# Reading a nanobody's interface with a bacterial acyl-CoA thioesterase

The surface our nanobody covers on this bacterial acyl-CoA thioesterase is mostly helical, edged by strands and a loop. It mixes glutamates with aliphatic and aromatic side chains, and includes a histidine and an arginine.

Target sequence: MKSPIYSHKIKTRYAETDKMGFIHHSVYLIYLEEARTLLWESIGYPYYKMEEEGYFVVVLSTNLEYKKPSFYGDILRIDILKIEDNGITFDYYYSIYNETKNYLSVFAKTRHAFLNSEKKLIRIPKNINEIVKKFI

Starting nanobody: QVQLQESGGGLVQPGGSLRLSCIASGRTLLVYRMGWFRQVPGKERTFVSGILSLSGIPYYVNSVKGRFTISRDRAKNTVYLQMNSLKPEDTAVYYCAAPSVLQIGRYWGQGTQVTVSS

The two are predicted to dock like this:
């Protein structure tokens, strides 16, 4: 059993649900973003520090597979499973486990790139890439 | 779109306190991570503090840890920055910010001046 790179737990809230009581599908993107933010904070190289150095991270694409719904009041565990370096782009792989109901809720992938201050695509900065290699 | 309005700046002596407020209107705060930046004339805006939109977990630049506290009132769509033990180097225009979910650009308020001097 492989340990995740990072895990983040959140208790869902009423405001996050649609009329059927399901967590709205778009809210899961925010859960993924929070997990990424906390990962880099825990490493000591948060996104705001990258930005001060002229490195800006953008999301190029997202793919989410909604296996089973989650509901108001559920405890969700967001796991960052893997980061893949593709050269100019890099990918995060996630699972979201519903701990309250004990099932895999969502499988996700996000693709990212760095921009410089002129909004041009650049390769993963060398210092950041050395950190990412530790999670391959 | 999100519109942001800061308030609570002013002149204060070293060691003093101020509480900044940022009221958001437009889209719900659930889709935007709120934070505070500051800008000294002639320099780029720099990060001060943020709060995660769903979990509410705060985070801070090292220079303000222990002195500044970010919090929010979801009912009022308002984020606060309590600034204690203020130093002259905290003098800046403070901006409330809400980055997009896709991290493309940010929504900014007009800023509020904080001046710490004798």
């Amino acid at each position: 059993m492989k340990s995740p790179i990072y895990s983040h737990k959140i208790k869902t809230r009423y405001a996050e649900t649609d009329k059927m009581g399901f967590i709205h599908h778009s809210v899961y993107l925010i859960y993924l973003e929070e997990a990424r933010t906390l990962l880099w904070e825990s490493i000591g190289y948060p996104y705001y520090k990258m930005e001060e150095e002229g490195y800006f991270v953008v999301v190029l694409s997202t793919n989410l597979e909604y296996k089973k719904p989650s509901f108001y009041g559920d405890i969700l565990r967001i796991d960052i499973l893997k980061i893949e370096d593709n050269g100019i782009t890099f990918d995060y792989y996630y699972s979201i486990y519903n701990e309250t109901k004990n099932y895999l809720s969502v499988f996700a992938k996000t693709r990212h790139a760095f921009l410089n201050s002129e909004k041009k695509l650049i390769r993963i900065p060398k210092n950041i890439n050395e950190i990412v290699k530790k999670f391959i | 779109q999100v519109q942001l309005q800061e308030s609570g700046g002013g002149l204060v002596q070293p060691g003093g306190s101020l509480r900044l407020s940022c009221i958001a209107s437009g889209r719900t705060l659930l889709v935007y991570r709120m934070g505070w930046f500051r800008q000294v004339p002639g320099k780029e805006r720099t990060f001060v503090s943020g709060i995660l939109s769903l979990s509410g977990i705060p985070y801070y630049v090292n220079s303000v840890k222990g002195r500044f506290t970010i919090s929010r009132d979801r009912a009022k769509n308002t984020v606060y920055l309590q600034m204690n033990s203020l130093k002259p180097e905290d003098t800046a225009v403070y901006y409330c910010a809400a980055p997009s979910v896709l991290q493309i650009g940010r929504y900014w308020g007009q800023g509020t001046q904080v001046t710490v001097s004798s």

Every structure and outcome here comes from computation, with nothing measured at the bench. Numbering runs sequentially along each chain rather than by an antibody scheme, and CDR1 to CDR3 are the nanobody's variable loops. Target residues are labelled as such, and all others are the binder's.

Each mutant is built on the working design, the best so far, and compared with it. We begin with a nanobody that the prediction cannot place reliably on the target.

## 1. Leu54→Gln and Val101→Gly

Q: What happens if Leu54 in CDR2 becomes a polar glutamine and Val101 in CDR3 becomes glycine?

A: The modelled interface deteriorates. Both swaps remove hydrophobic surface, but neither design has a trustworthy pose, so contacts cannot tell us why. The starting sequence stays.

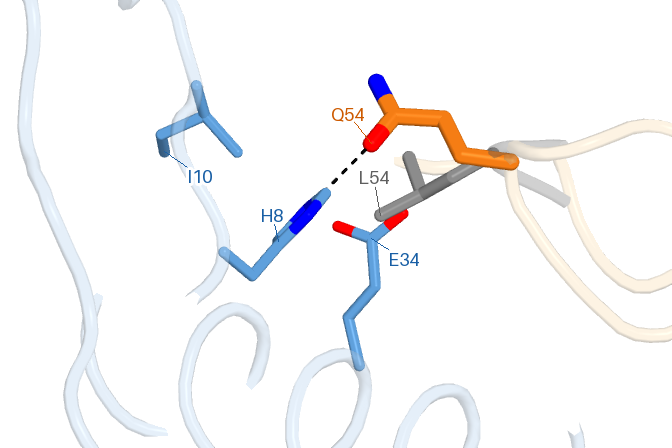
Leu54→Gln near target His8, Ile10 and Glu34, with the old binder laid onto the new pose; in the close-ups, old side chains are gray, new ones orange and target residues blue. In every panel, a dashed line is a polar contact in that particular model; the text goes by what most predictions agree on, which may be fewer bonds.

## 2. Leu54→Thr and Ser55→Ala

Q: Suppose CDR2 gains a hydroxyl at position 54 and loses one at 55?

A: Again the modelled interface deteriorates, and the pair is dropped. Placement remains uncertain, and we cannot separate the two effects.

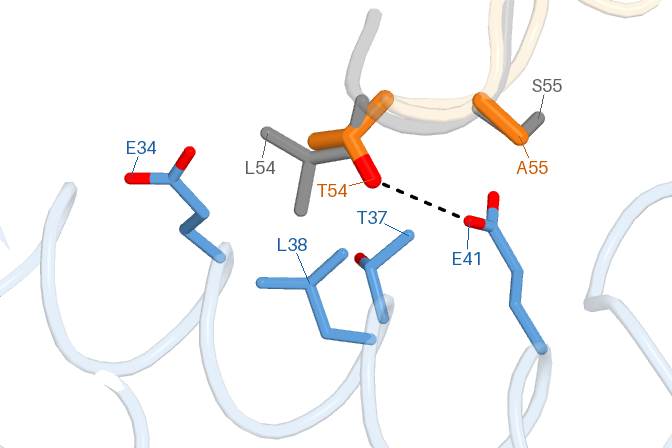
Leu54→Thr and Ser55→Ala with target Glu34, Thr37, Leu38 and Glu41, the old binder laid onto the new pose.

## 3. Leu30→Phe

Q: What does an aromatic ring do in place of this CDR1 leucine?

A: The modelled interface holds roughly level. The larger hydrophobic group brings no settled pose, so we keep leucine.

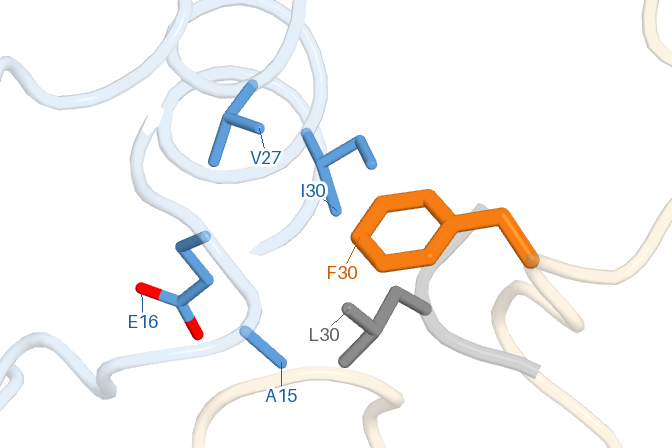
Leu30→Phe beside target Ala15, Glu16, Val27 and Ile30.

## 4. Ile57→Leu

Q: Does it matter where this CDR2 side chain branches?

A: Apparently so, for the modelled interface deteriorates. Isoleucine branches nearer the backbone and may restrain the loop, though we have no reliable contacts to check that against. Ile57 stays.

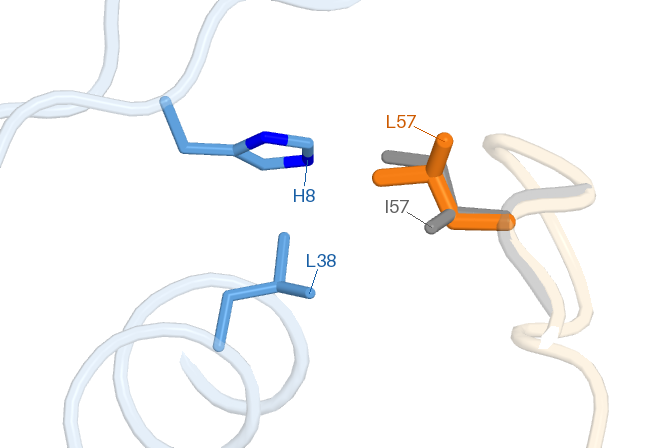
Ile57→Leu with target His8 and Leu38.

## 5. Ser100→Glu

Q: How does the design respond to a negative charge in CDR3?

A: There is little change in the modelled interface. The nanobody still has no dependable position, so we can identify no partner for the glutamate, and serine remains.

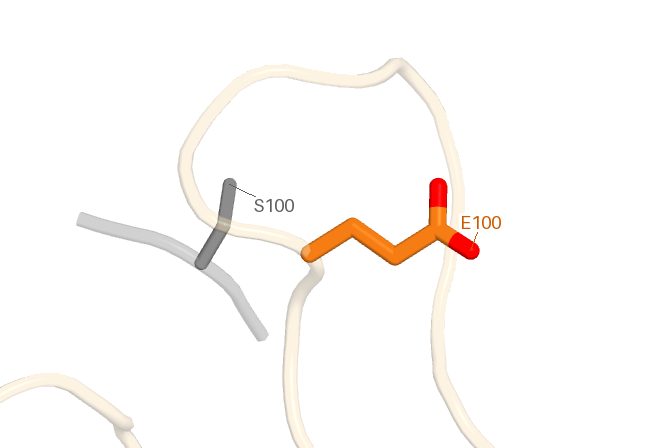
Ser100→Glu, with no target residue close enough to draw.

## 6. Tyr59→Leu

Q: What follows when this CDR2 tyrosine gives way to a smaller, aliphatic residue?

A: The modelled interface improves. A credible pose appears, with Leu59 resting against target Glu41. Even a glutamate has methylene groups to pack against, and leucine may fit there more easily than a rigid ring. This mutant becomes the working design.

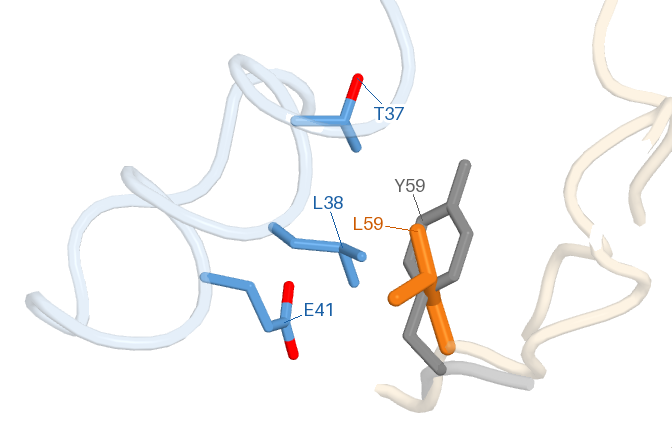
Tyr59→Leu alongside target Thr37, Leu38 and Glu41.

## 7. Leu52→Gly and Leu59→Arg

Q: What if one CDR2 leucine loses its side chain while another becomes positively charged?

A: The modelled interface deteriorates sharply. Leu52 packs against target Glu34 and Leu38, and Leu59 against target Glu41, but the mutant has no reliable pose. Arginine could in principle pair with glutamate, yet giving up both packing contacts probably outweighs any attraction. We keep both leucines.

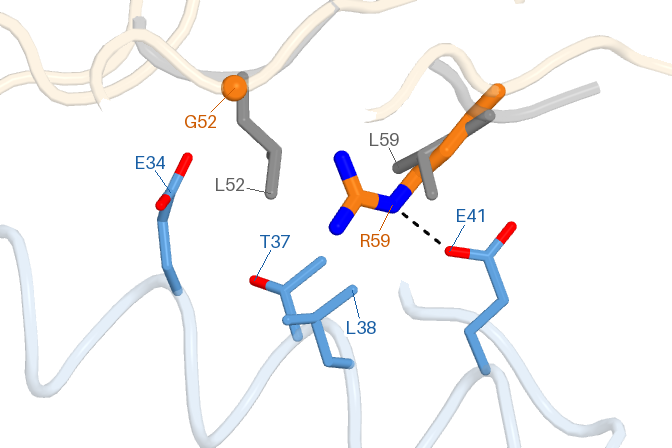
Leu52→Gly and Leu59→Arg with target Glu34, Thr37, Leu38 and Glu41.

## 8. Leu52→Lys and Ile104→Phe

Q: How about a lysine in CDR2 together with a phenylalanine in CDR3?

A: We see a large deterioration in the modelled interface, and discard both swaps. Leu52's packing on target Glu34 and Leu38, and Ile104's on target Val58 and Leu115, give way to an uncertain pose. A charge beside leucine could be costly, as could a ring in a space suited to isoleucine.

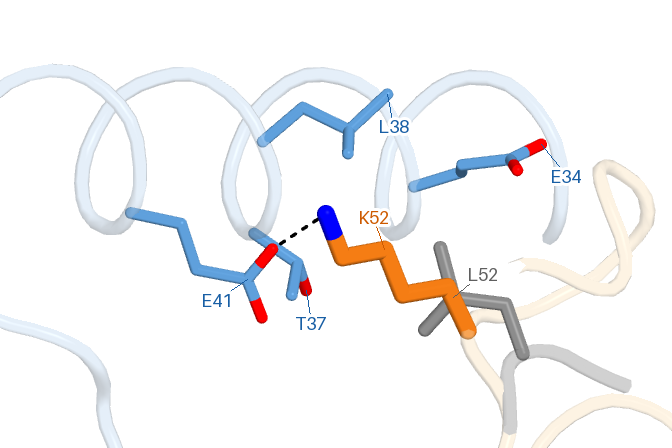
Leu52→Lys near target Glu34, Thr37, Leu38 and Glu41.

## 9. Leu52→Phe

Q: And if position 52 alone changes, staying hydrophobic but growing?

A: The modelled interface deteriorates, and the pose becomes doubtful. Hydrophobicity alone seems insufficient against target Glu34 and Leu38, where a flat ring may fit poorly. Leucine stays.

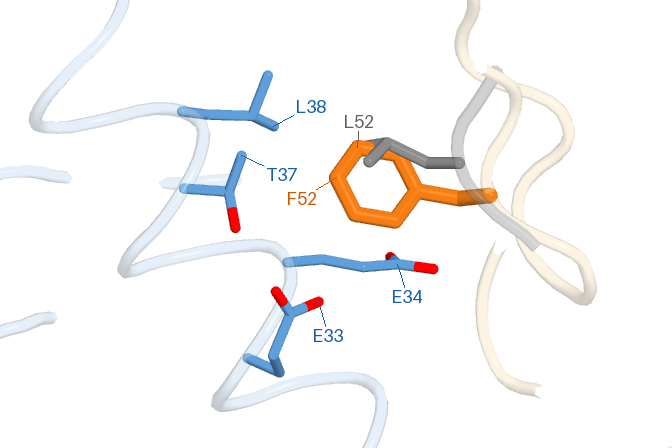
Leu52→Phe with target Glu33, Glu34, Thr37 and Leu38.

## 10. Arg33→Asn and Leu52→Pro

Q: What comes of shortening Arg33 in CDR1 while putting proline into CDR2?

A: The modelled interface deteriorates greatly, leaving no dependable pose. Arg33 only grazes target Thr37 and Tyr47, whereas Leu52 packs against the helix. Proline, short and restrictive to the backbone, is the likelier cause, but the pair cannot prove it. Neither swap is kept.

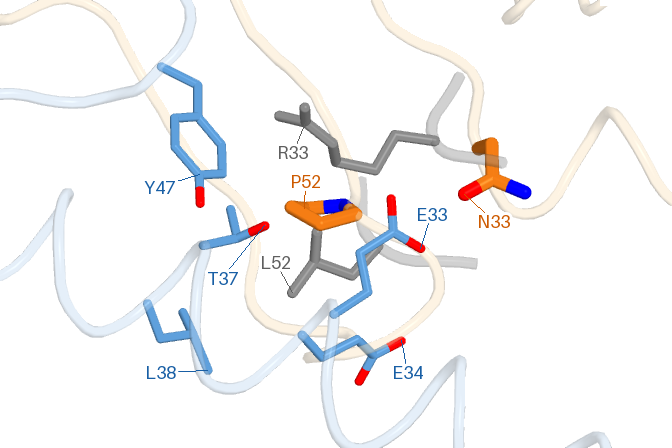
Arg33→Asn and Leu52→Pro with target Glu33, Glu34, Thr37, Leu38 and Tyr47, the mutant laid onto the earlier design's pose.

## 11. Leu54→Ala and Gly56→Asp

Q: What happens when CDR2 is trimmed at 54 and gains an acid at 56?

A: The modelled interface improves greatly. Ala54 gives up leucine's packing on target Glu16 and Ile30, but still touches target Tyr31 and keeps the backbone hydrogen bonds to target Arg13 and Glu34. Where Gly56 has no lasting contact, Asp56 forms a salt bridge with target Arg13. That charge pairing is a plausible source of the gain, although the smaller residue at 54 may help too. Both swaps enter the working design.

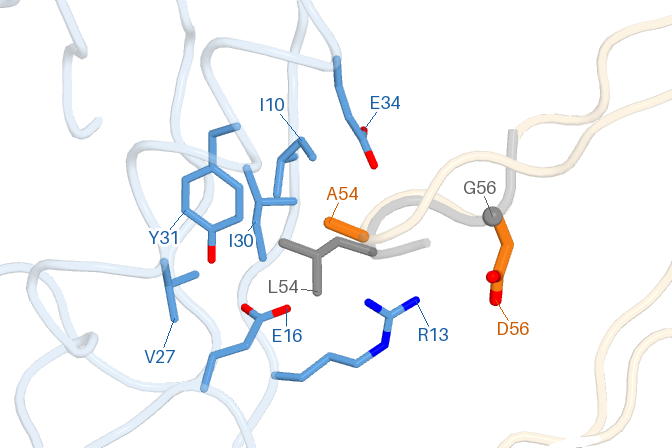
Leu54→Ala and Gly56→Asp among target Arg13, Glu16, Ile30, Tyr31 and Glu34.

## 12. Pro99→Lys and Leu102→Asn

Q: How does CDR3 fare with two polar residues in place of a proline and a leucine?

A: The modelled interface improves. Neither position holds a steady contact with the target, before or after. Elsewhere, Leu30 gains packing on target Ser26, Val101 gains packing on target Ile30, and Tyr32 forms a hydrogen bond to target Glu33. The effect looks indirect, perhaps through the loops settling differently. We carry both swaps forward.

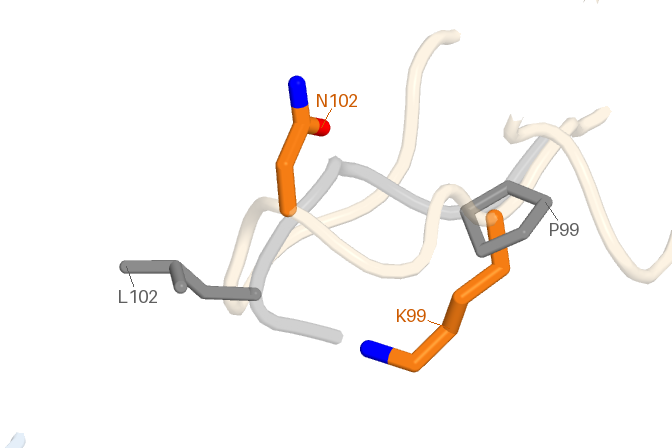
Pro99→Lys and Leu102→Asn, the old binder laid onto the new pose, with no target residue close enough to draw.

## 13. Tyr32→Phe and Ser55→Ile

Q: What if we remove two hydroxyls, one from CDR1 and one from CDR2?

A: The modelled interface deteriorates steeply, and the placement becomes unreliable. In the working design, Tyr32 packs on target Ile30 and Glu33 and hydrogen-bonds to the latter, while Ser55 bonds to target Glu34 through both backbone and side chain. Neither new side chain can donate a hydrogen bond, which may leave these carboxylates unsatisfied, and isoleucine adds bulk. Both hydroxyls stay.

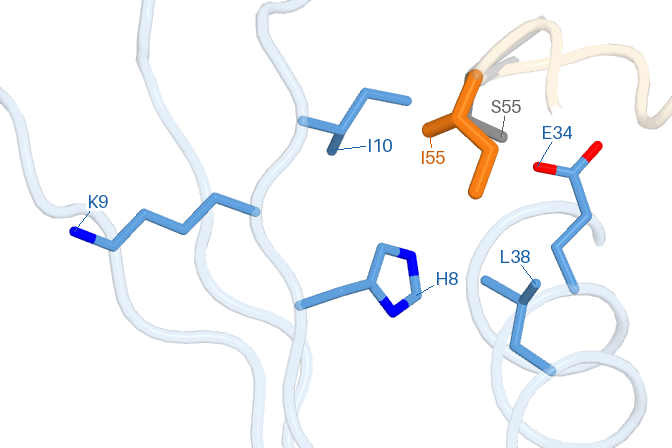
Ser55→Ile near target His8, Lys9, Ile10, Glu34 and Leu38.

## 14. Ala54→Thr and Leu59→Phe

Q: What is the effect of enlarging two CDR2 side chains?

A: The modelled interface deteriorates. Thr54 keeps alanine's contacts and adds a hydrogen bond to target Glu34, while Phe59 reaches target Leu38 as well as Glu41. Leu30 also gains packing on target Ile30, and Lys99 a salt bridge with target Glu51. These contacts do not explain the result, and they show that touching more need not mean fitting better. The working design stands.

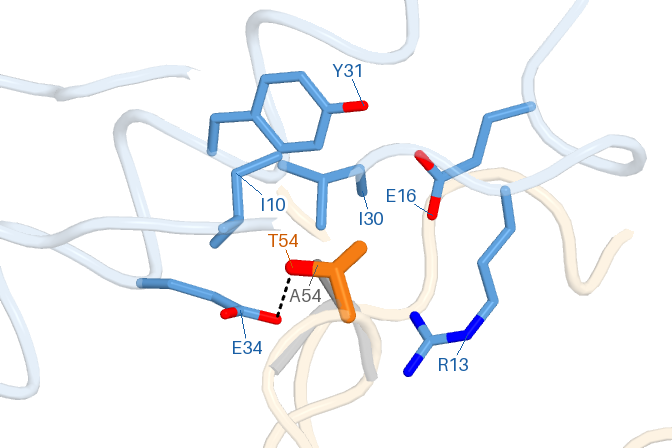
Ala54→Thr with target Ile10, Arg13, Glu16, Ile30, Tyr31 and Glu34.

## 15. Ser53→Gly and Ile57→Thr

Q: And what of shrinking two CDR2 side chains?

A: A large deterioration follows in the modelled interface. Gly53 preserves the backbone hydrogen bond to target Glu34, but Thr57 merely brushes target His8 and Leu38, where isoleucine packs against Leu38. Leu30's contact with target Ser26 and Tyr32's hydrogen bond to target Glu33 also vanish. Weaker packing, a looser loop, or both may shift the nanobody. We drop the pair.

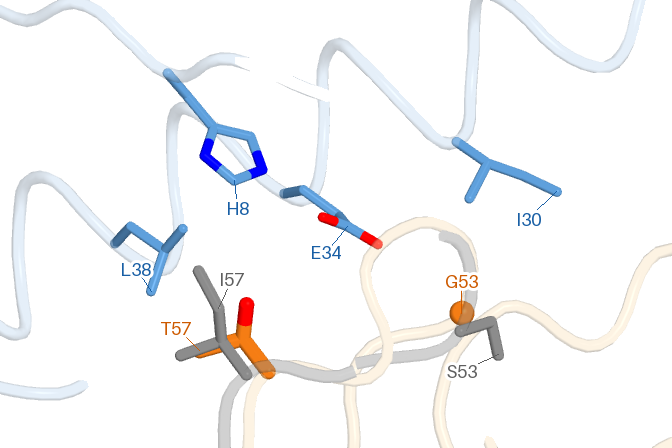
Ser53→Gly and Ile57→Thr beside target His8, Ile30, Glu34 and Leu38.

## 16. Leu52→Ile

Q: What happens when Leu52 in CDR2 is exchanged for its isomer?

A: The modelled interface deteriorates severely. A pose with leucine against target Glu34 and Leu38 gives way to one we cannot trust. Size and hydrophobicity hardly change, so shape is the likely requirement, as the other swaps here also suggest. Leucine remains.

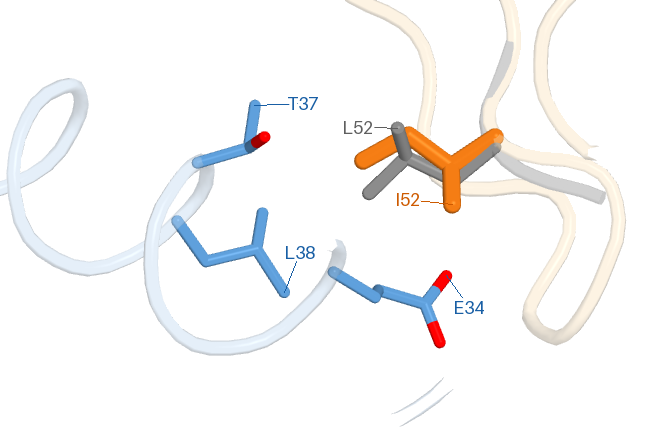
Leu52→Ile with target Glu34, Thr37 and Leu38.

## 17. Ala54→Gln

Q: How does glutamine do at this CDR2 position when it is the only swap?

A: The modelled interface is essentially unchanged. Gln54 retains the backbone bonds to target Arg13 and Glu34 and the packing on target Tyr31. It adds packing on target Ile10 and hydrogen bonds to target Glu16 and the backbone of target Lys11. These may only repay the cost of ordering a flexible side chain and stripping its water. We keep alanine.

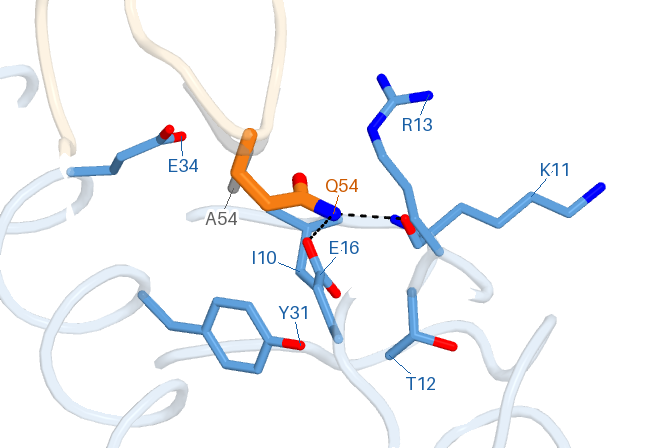
Ala54→Gln among target Ile10, Lys11, Arg13, Glu16, Tyr31 and Glu34.

## 18. Ala54→Trp and Ser55→Asp

Q: What about a large ring and an acid side by side in CDR2?

A: The modelled interface deteriorates drastically. With no reliable pose, we lose sight of Ala54's contacts with target Arg13, Tyr31 and Glu34, and of Ser55's bonds to target Glu34. Tryptophan may crowd the site, and aspartate would put a negative charge where a donor meets a carboxylate. Either could be responsible, and neither is kept.

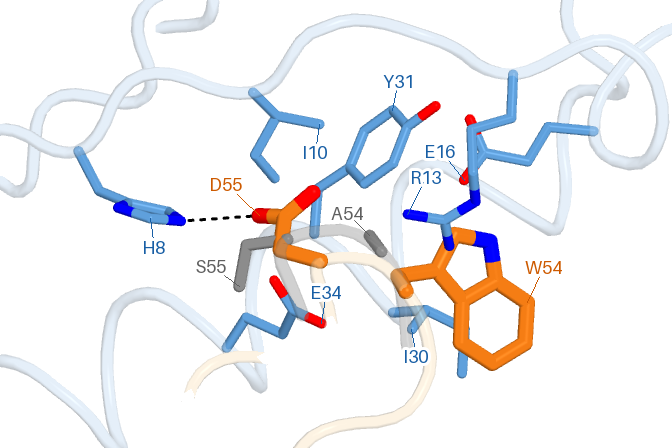
Ala54→Trp and Ser55→Asp near target Ile10, Arg13, Glu16, Tyr31 and Glu34.

## The resulting design

The best design overall is mutant 12, carrying Tyr59→Leu, Leu54→Ala, Gly56→Asp, Pro99→Lys and Leu102→Asn. Its modelled interface is greatly improved over the start and is predicted with confidence.

Final nanobody: QVQLQESGGGLVQPGGSLRLSCIASGRTLLVYRMGWFRQVPGKERTFVSGILSASDIPLYVNSVKGRFTISRDRAKNTVYLQMNSLKPEDTAVYYCAAKSVNQIGRYWGQGTQVTVSS

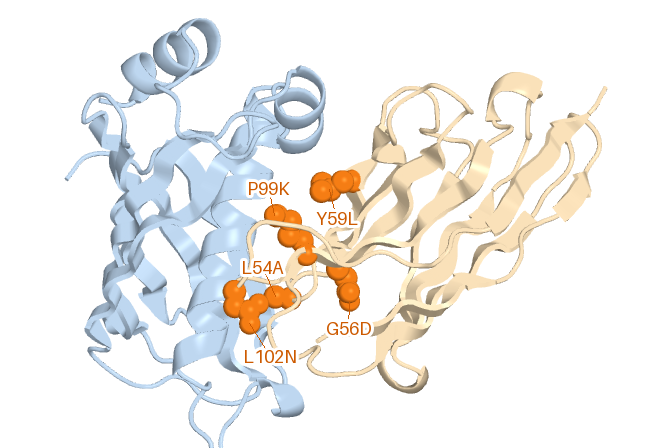
The whole final complex, with the target pale blue, the binder pale orange and the side chains that differ from the start as orange spheres.

## What this target wants

The predictions favor an interface centred on CDR2. The backbone of residues 53 to 55 and the Ser55 hydroxyl bond to target Glu34, while the Ala54 backbone and an acid at 56 engage target Arg13. Beside this polar cluster they favor aliphatic side chains of particular shapes: Leu52 on target Glu34 and Leu38, Ile57 on target Leu38, and Leu59 on target Glu41. Alanine suffices at 54, where glutamine is tolerated.

In CDR1, the favored design sets Tyr32 against target Ile30 with its hydroxyl on target Glu33, and Leu30 on target Ser26. In CDR3, Val101 covers target Leu29 and Ile30, Ile104 meets target Val58, and Arg106 pairs with target Glu51. The polar pair at 99 and 102 seems to help indirectly. Framework Phe47 and Val61 rest on target Tyr48, while Arg74 lies against target Arg13 despite their like charges; these framework contacts go untested.

The predictions argue most clearly against replacing Leu52, even with its isomer. From paired swaps, they also caution against stripping the hydroxyls at 32 and 55, shrinking 53 and 57 together, or placing bulk and negative charge at 54 and 55. Throughout, they favor matched shape and complementary charge over simply adding contacts.